Client: I have a nanobody design against a toxin from Candidatus Kaiserbacteria.

The target is: MRWPFTGLRIEWSEEKNLKLIRARGVSFDDVVRAIEEDQFIDLIPHWDERKYSHQKAIVVLLNGYIHVVPCVVDKEKVFFKTIFPSRKIAQKYLSNS

The starting design is: QVQLQESGGGLVQPGGSLRLSCAASGSTVSKYISGWYRQPPGKQREWVATILNKSKTVYADSVKGRFAISRDNAKNTVYLQMNDLKPEDTAVYYCNAYDPEGGSWGQGTQVTVSS

Co-folded model of the target and the binder:
Amino acid sequence: MRWPFTGLRIEWSEEKNLKLIRARGVSFDDVVRAIEEDQFIDLIPHWDERKYSHQKAIVVLLNGYIHVVPCVVDKEKVFFKTIFPSRKIAQKYLSNS
Amino acid sequence: QVQLQESGGGLVQPGGSLRLSCAASGSTVSKYISGWYRQPPGKQREWVATILNKSKTVYADSVKGRFAISRDNAKNTVYLQMNDLKPEDTAVYYCNAYDPEGGSWGQGTQVTVSS
Repeated sequence: MRWPFTGLRIEWSEEKNLKLIRARGVSFDDVVRAIEEDQFIDLIPHWDERKYSHQKAIVVLLNGYIHVVPCVVDKEKVFFKTIFPSRKIAQKYLSNS
Repeated sequence: QVQLQESGGGLVQPGGSLRLSCAASGSTVSKYISGWYRQPPGKQREWVATILNKSKTVYADSVKGRFAISRDNAKNTVYLQMNDLKPEDTAVYYCNAYDPEGGSWGQGTQVTVSS
């Protein structure tokens, strides 16, 4: 899967980034590195389409597991909202074995 | 509780090939995200490859085009085919079956690439 937002700036809240590092040991910088190293898995619609129909979710491999990165995309940038591990999304890939 | 046993390591010349095996017991390996990691001499453990399913595999840049991860569900085994081996591939190779509520590491198998 190719990263579909070539040419767009990647942005995030540094306050949120610091909270993620402290709480979960992952960072938005880790997501950028994963994209650069072909660990970007998929781009999917936000799981709560009724509440967040305008958002997408990046599926990446971080620290050996599936993480989901909700994001908002416009013409100039991709804004990363948060990062969380997801067994539900992982199971979709594992069940296609 | 999944348990993992690596095998297939050894001494090989540059340009050679090896196939590592990771036999799983106690659980079905396809329930986990399986991967290979390696620890080179004097360095920290580093990621090598991950398999989600037969159509979704990802590799570290240093091994792309040379290594192939696969899984045989009937044998409950994950493999790492290593081709065109280089001295920098020398490491202890570990397999991992990961899930947030469980999972396991193998004991490791030594791969030495030397002329």

How does it sit?

Consultant: All structures and binding outcomes here are computed predictions, not measurements. Numbering runs sequentially along each chain, not by an antibody scheme.

The binder's Ile33, Trp47, Thr50, Leu52 and Val58 cover a largely hydrophobic target surface that includes Ile41, Leu61, Tyr65, Ile66, Tyr93 and Leu94. In CDR3, Tyr98 and Pro100 rest against the target's Tyr65, while Asp99 and Glu101 form salt bridges with its Arg87. The framework's Lys64 pairs with the target's Asp38. Each step mutates the template, meaning the best design so far.

Client: In which direction does G103D, in CDR3, push binding?

Consultant: Sharply upward, in the prediction. Glycine has no steady contact, whereas aspartate hydrogen-bonds to the target's Tyr65. The pose also shifts: Ser30 and Tyr32 in CDR1 pair backbone to backbone with the target's Ser95–Asn96 stretch, while Ile33, Leu52 and Asn53 give up some contacts. The gain may owe as much to this reseating as to the aspartate's bond. This becomes the template.

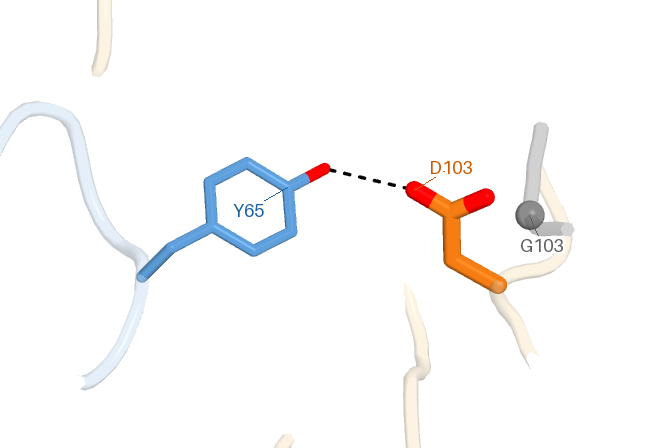
G103D beside the target's Tyr65, with the old side chain gray, the new one orange and target residues blue. The close-ups each come from a single predicted structure, whose polar contacts are dashed; the discussion ignores those that don't recur across predictions.

Client: How does P100E alter the way the binder recognises the target?

Consultant: Predicted recognition improves. Proline here lies against the target's Arg87, Gln91 and Leu94, with a backbone hydrogen bond to Arg87. Glutamate stays against Arg87 and Gln91 and hydrogen-bonds to the latter. Either that bond or release from proline's rigid ring could be responsible. P100E joins the template.

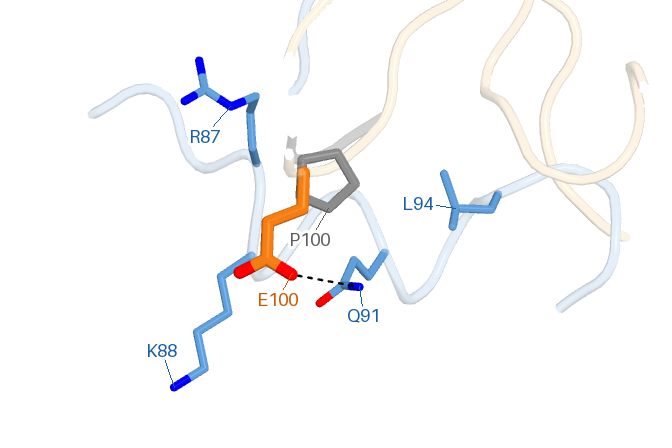
P100E with the target's Arg87, Lys88, Gln91 and Leu94.

Client: What are K56L, E100A and E101K together likely to do to binding?

Consultant: Likely very little. In CDR2, Leu56 settles on the target's Tyr93, where lysine only grazed Met1 and Ile41. Ala100 loses the bond to the target's Gln91, and position 101 merely brushes its Arg87 with either charge. CDR1's backbone pairing goes, while Leu52 and Asn53 regain contacts. Gains and losses may cancel, and the template stays.

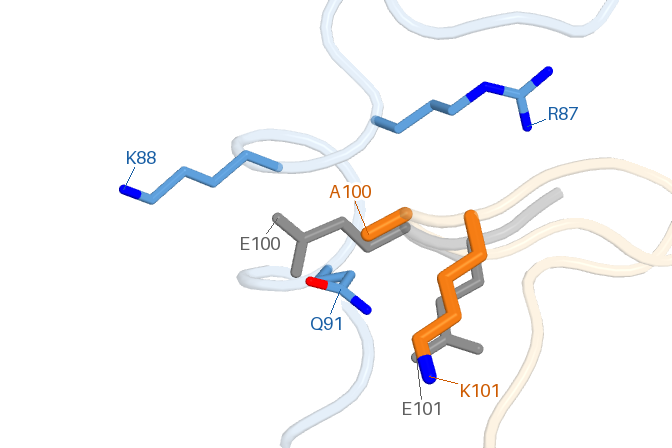
E100A and E101K with the target's Arg87, Lys88 and Gln91.

Client: I would like to learn whether the G102S variant is expected to keep, gain or lose binding.

Consultant: It is likely to lose binding. This CDR3 glycine skims the target's Arg87, and serine makes a backbone hydrogen bond to it. Elsewhere, though, the binder's Asn53 loses its bond to the target's Ser97, and Lys64 its salt bridge to Asp38. A local gain seems to be paid for across the interface.

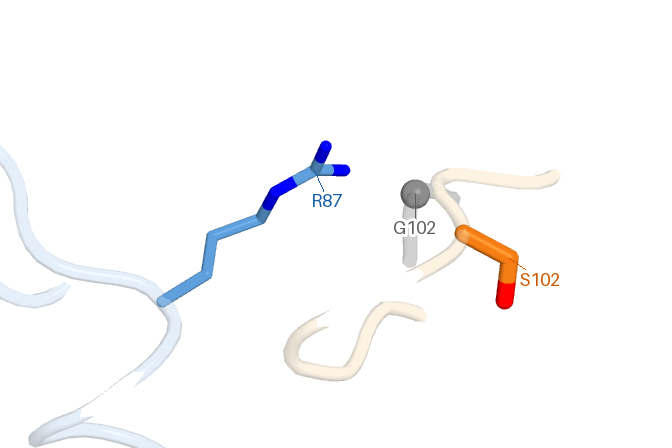
G102S beside the target's Arg87.

Client: Does binding get worse or better with V58P, in CDR2?

Consultant: Worse, most likely. Valine touches the target's Gln39 and Leu61, but proline keeps only Leu61, and CDR1's backbone pairing disappears. Proline constrains the backbone and has no amide hydrogen, so it may distort this part of the binder.

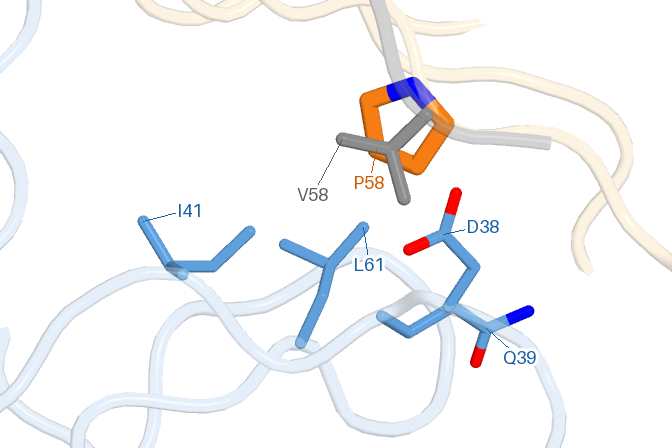
V58P with the target's Asp38, Gln39, Ile41 and Leu61.

Client: Suppose someone swapped in K31Y, N96L and E100A. Would that be an upgrade?

Consultant: No, a predicted downgrade. In CDR1, Tyr31 loses lysine's faint contact with the target's Leu94 and Asn96. In CDR3, Leu96 sits more firmly on the target's Tyr65, but Ala100 leaves Arg87 and Gln91. The binder's Tyr32 gains packing as CDR1 loses its backbone pairing, apparently a poor trade. No single mutation can be blamed.

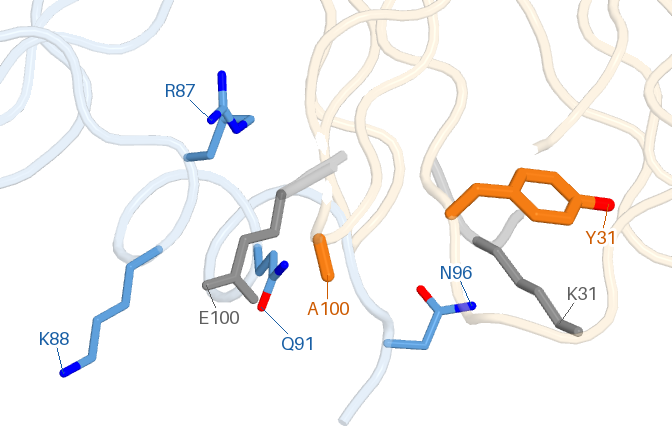
E100A and K31Y with the target's Arg87, Lys88, Gln91 and Asn96.

Client: Which way does T50I, in CDR2, push binding?

Consultant: Steeply downward, by the prediction. Both threonine and isoleucine lie against the target's Leu61, so the extra hydrophobic bulk finds no new partner. The binder's Tyr32 loses its backbone pairing with the target's Ser95, and Lys64 its salt bridge. Perhaps the larger side chain nudges the surfaces out of register.

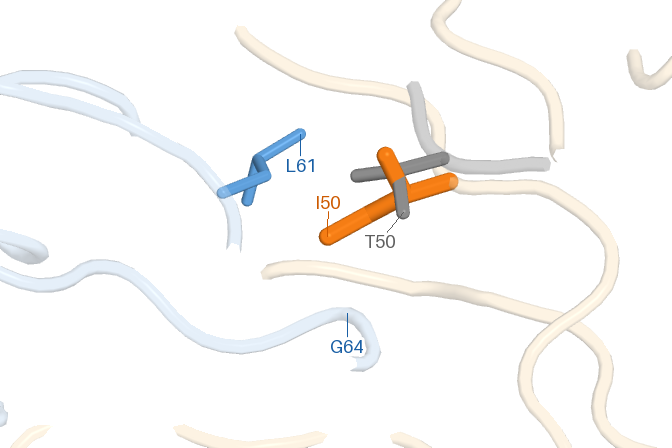
T50I with the target's Leu61 and Gly64.

Client: How does E100K alter recognition?

Consultant: Predicted recognition is essentially unchanged. Lysine still lies along the target's Gln91, but without glutamate's hydrogen bond or its contact with Arg87, and the binder's Lys64 loses its salt bridge. That a charge reversal is tolerated suggests negative charge is not what matters here. The template keeps glutamate.

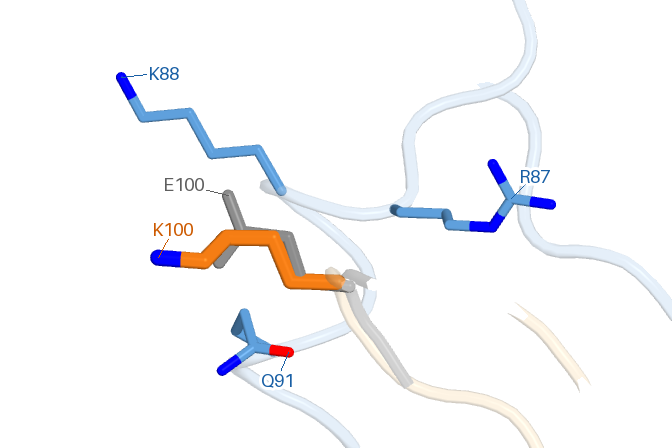
E100K with the target's Arg87, Lys88 and Gln91.

Client: What's Y98A likely to do to binding?

Consultant: Likely diminish it severely. This CDR3 tyrosine rests on the target's Tyr65 and hydrogen-bonds to the backbone of Gly64 and Ile66. Alanine offers neither ring nor hydroxyl, and no reliable binding arrangement emerges. The tyrosine looks like an anchor.

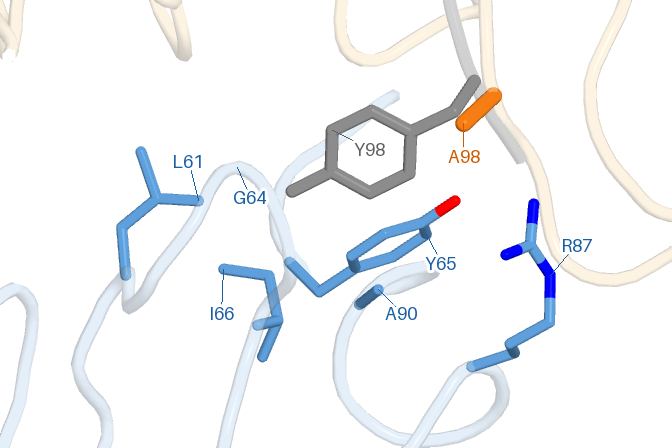
Y98A with the target's Leu61, Gly64, Tyr65, Ile66, Arg87 and Ala90.

Client: Is the T50V variant expected to keep, gain or lose binding?

Consultant: It is expected to lose binding, though less than with isoleucine. Valine keeps the contact with the target's Leu61, while the binder's Lys64 again loses its salt bridge. Since valine is about threonine's size, bulk cannot be the whole story. The hydroxyl may matter, although the contacts do not show how.

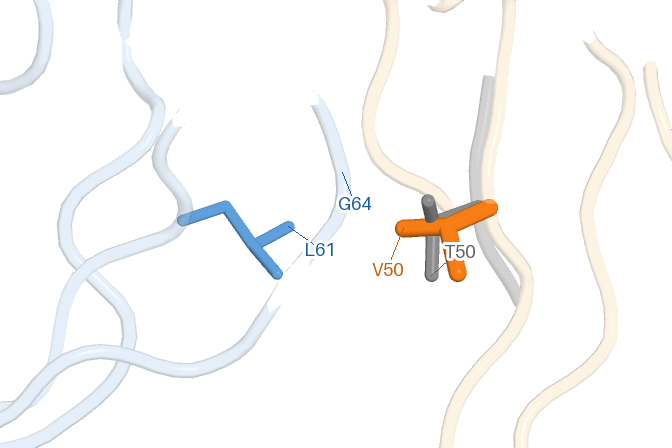
T50V with the target's Leu61 and Gly64.

Client: Does binding get worse or better with S30T, V58T and Y98H?

Consultant: Much worse, most likely. Thr30 loses the backbone pairing with the target's Ser95 and Asn96, and neighbouring Tyr32 loses its bonds too. Thr58 keeps the target's Leu61 but not Gln39. His98 still lies on the target's Tyr65 and adds Leu94, but lacks tyrosine's bonds to Gly64 and Ile66, probably being too short. Their separate shares are unknown.

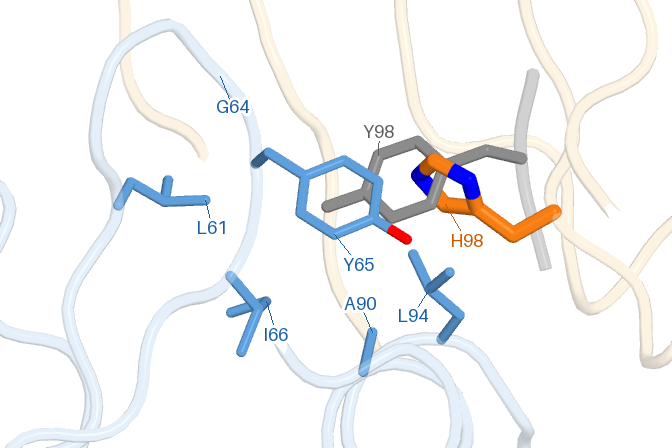
Y98H with the target's Leu61, Gly64, Tyr65, Ile66, Ala90 and Leu94.

Client: Would swapping in L52E, in CDR2, be an upgrade?

Consultant: No, a large predicted downgrade. Leucine nestles against the target's Ile41 and Tyr93, and with glutamate the complex can no longer be placed with confidence. Burying a carboxylate on a greasy patch strips its water without offering a countercharge, which plausibly explains this.

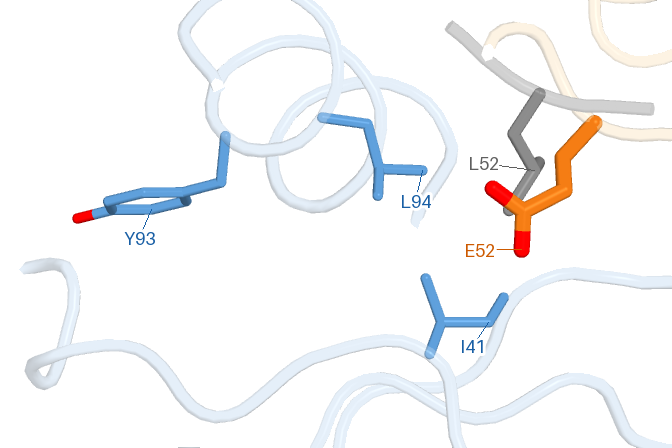
L52E with the target's Ile41, Tyr93 and Leu94.

Client: In which direction do S30N, K54E and G102S push binding?

Consultant: Downward, as modelled. Asn30 only grazes the target's Ser95, where serine paired with the backbone, and the binder's Tyr32 loses its bonds there too. In CDR2, Glu54 drops lysine's light contact with the target's Ser95 and Ser97. Ser102 again bonds to the target's Arg87. G102S is unfavorable alone, so the loss cannot simply be assigned to CDR1.

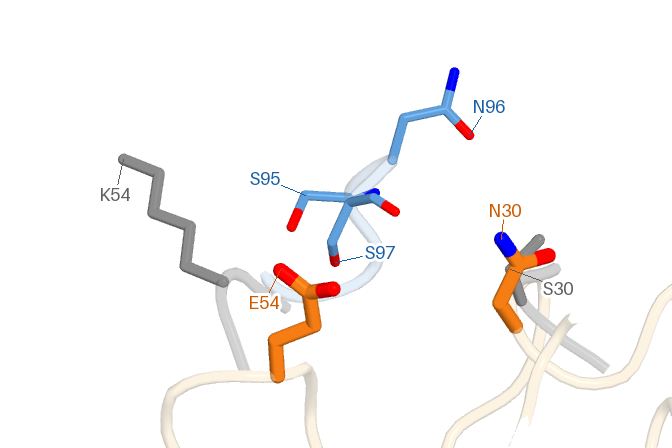
S30N and K54E with the target's Ser95, Asn96 and Ser97.

Client: How does E100A on its own alter recognition?

Consultant: Predicted recognition stays about the same. Alanine remains against the target's Arg87 and Gln91, without the hydrogen bond. With glutamate, lysine and alanine all comparable, the earlier gain probably comes from removing proline. The template is unchanged.

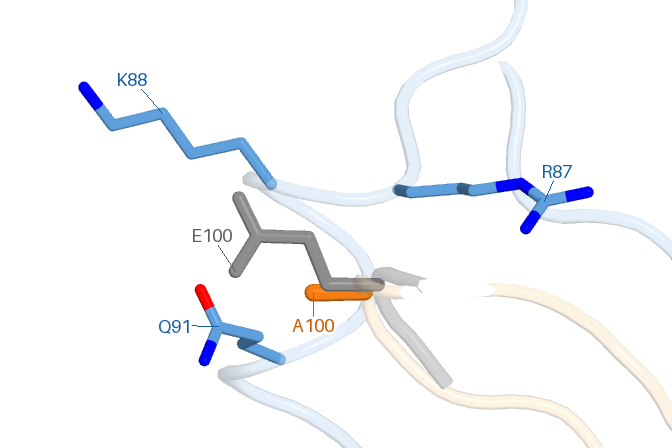
E100A with the target's Arg87, Lys88 and Gln91.

Client: What are V58K, E101K and G102S likely to do to binding?

Consultant: Likely enhance it. Valine touched the target's Gln39 and Leu61. Lys58 lies along Ile41 and Leu61, hydrogen-bonds to the backbone of Asp38 and Phe40, and forms a salt bridge with Asp38, which the binder's Lys64 gives up. The binder's Leu52 also eases off Ile41. Positions 101 and 102 only brush the target's Arg87, before and after. Lysine's greasy stem and charged tip suit its site, making it the plausible driver, but no variant isolates it. All three enter the template.

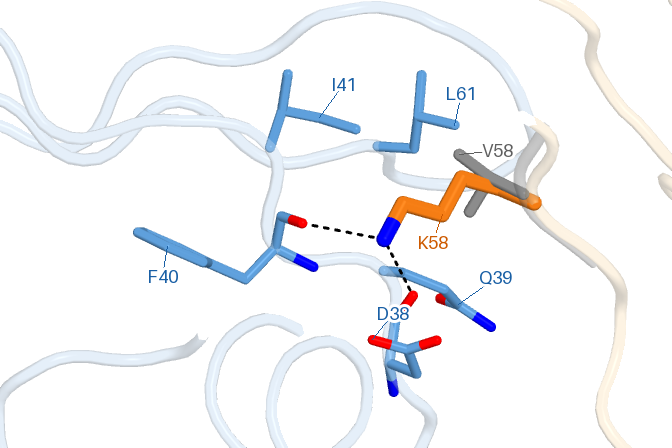
V58K with the target's Asp38, Gln39, Phe40, Ile41 and Leu61.

Client: Should the S30I variant keep, gain or lose binding?

Consultant: It is likely to keep it. Isoleucine preserves serine's backbone pairing with the target's Ser95 and Asn96 and adds packing against Asn96, to no clear benefit. Main-chain position seems to matter more here than the side chain. The template retains serine.

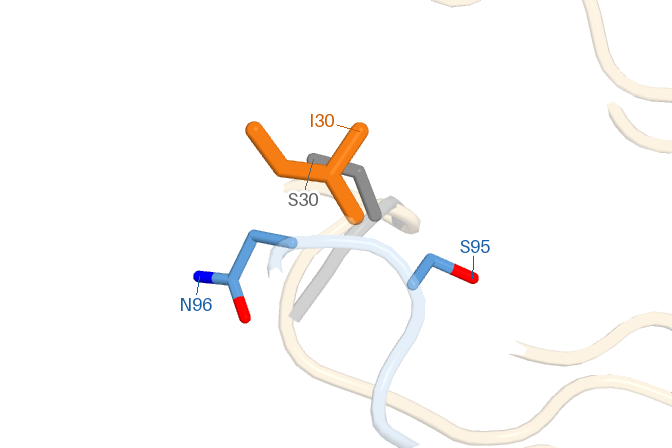
S30I with the target's Ser95 and Asn96.

Client: Does binding get worse or better with Y98F?

Consultant: Worse, most likely. Phenylalanine keeps the ring on the target's Tyr65 and touches Arg87, but cannot bond to the backbone of Gly64 and Ile66. The binder's Asp103 also loses a salt bridge with Arg87, and new contacts from Tyr37, Trp47 and Glu100 do not appear to compensate. Since alanine costs far more, ring and hydroxyl probably both contribute.

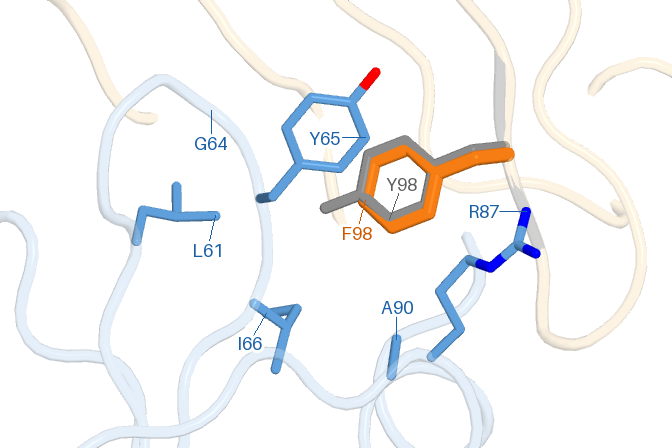
Y98F with the target's Leu61, Gly64, Tyr65, Ile66, Arg87 and Ala90.

Client: Suppose someone swapped in Y32H, L52A and N96Q. Would that be an upgrade?

Consultant: No, a major predicted downgrade. In the template, Tyr32 bonds through its backbone to the target's Ser95, Leu52 lightly touches Ile41, Tyr93 and Ser95, and the binder's Asn96 grazes Tyr65. The variant yields no trustworthy arrangement, so there are no new contacts to compare. Shrinking Leu52 or disturbing CDR1 could be responsible, but the effects cannot be separated.

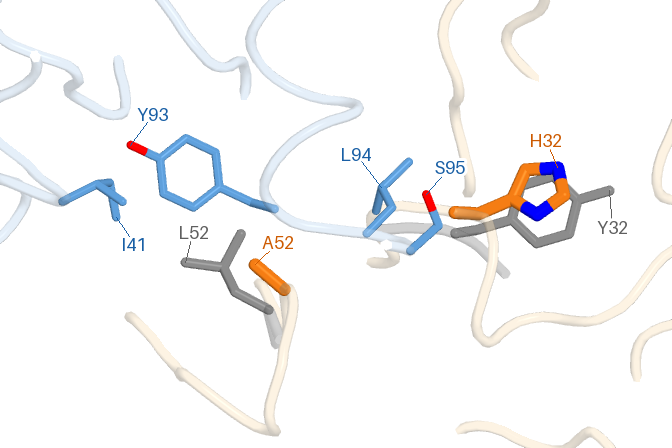
Y32H and L52A with the target's Ile41, Tyr93, Leu94 and Ser95.

Client: Which design comes out best overall?

Consultant: The one carrying V58K, P100E, E101K, G102S and G103D. It is predicted to bind far better than the start, with a confidently modelled interface.

Its sequence is: QVQLQESGGGLVQPGGSLRLSCAASGSTVSKYISGWYRQPPGKQREWVATILNKSKTKYADSVKGRFAISRDNAKNTVYLQMNDLKPEDTAVYYCNAYDEKSDSWGQGTQVTVSS

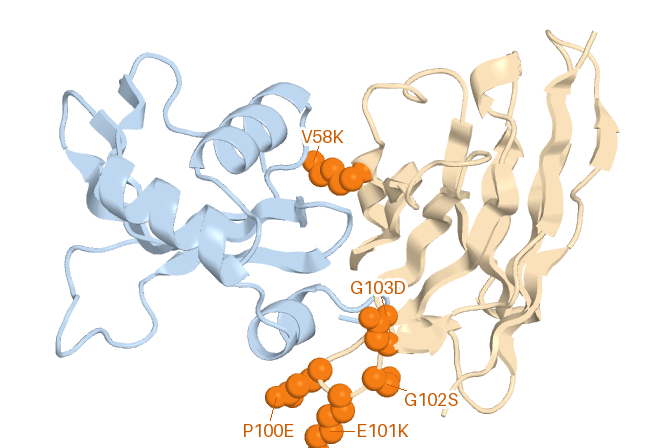
The final complex, with the target pale blue, the binder pale orange and side chains that differ from the start as orange spheres.

Client: So what does this target want from a binder?

Consultant: The predictions favor gripping its hydrophobic surface and bonding to the exposed backbone around it. In CDR3, they favor Tyr98, with its ring on the target's Tyr65 and its hydroxyl reaching Gly64 and Ile66, and Asp103, which engages the target's Tyr65 and Arg87. Position 100 accepts glutamate, lysine or alanine.

In CDR1, they favor keeping the backbone of positions 30 and 32 paired with the target's Ser95–Asn96 stretch, with Ile33 against its Ala90, Tyr93 and Leu94. In CDR2, they favor threonine at 50 beside the target's Leu61, hydrophobic leucine at 52 and, on the evidence of a combined change, lysine at 58 reaching the target's Asp38.

They argue against proline at 58 or 100, valine or isoleucine at 50, an acid at 52, G102S by itself, and stripping either ring or hydroxyl from Tyr98.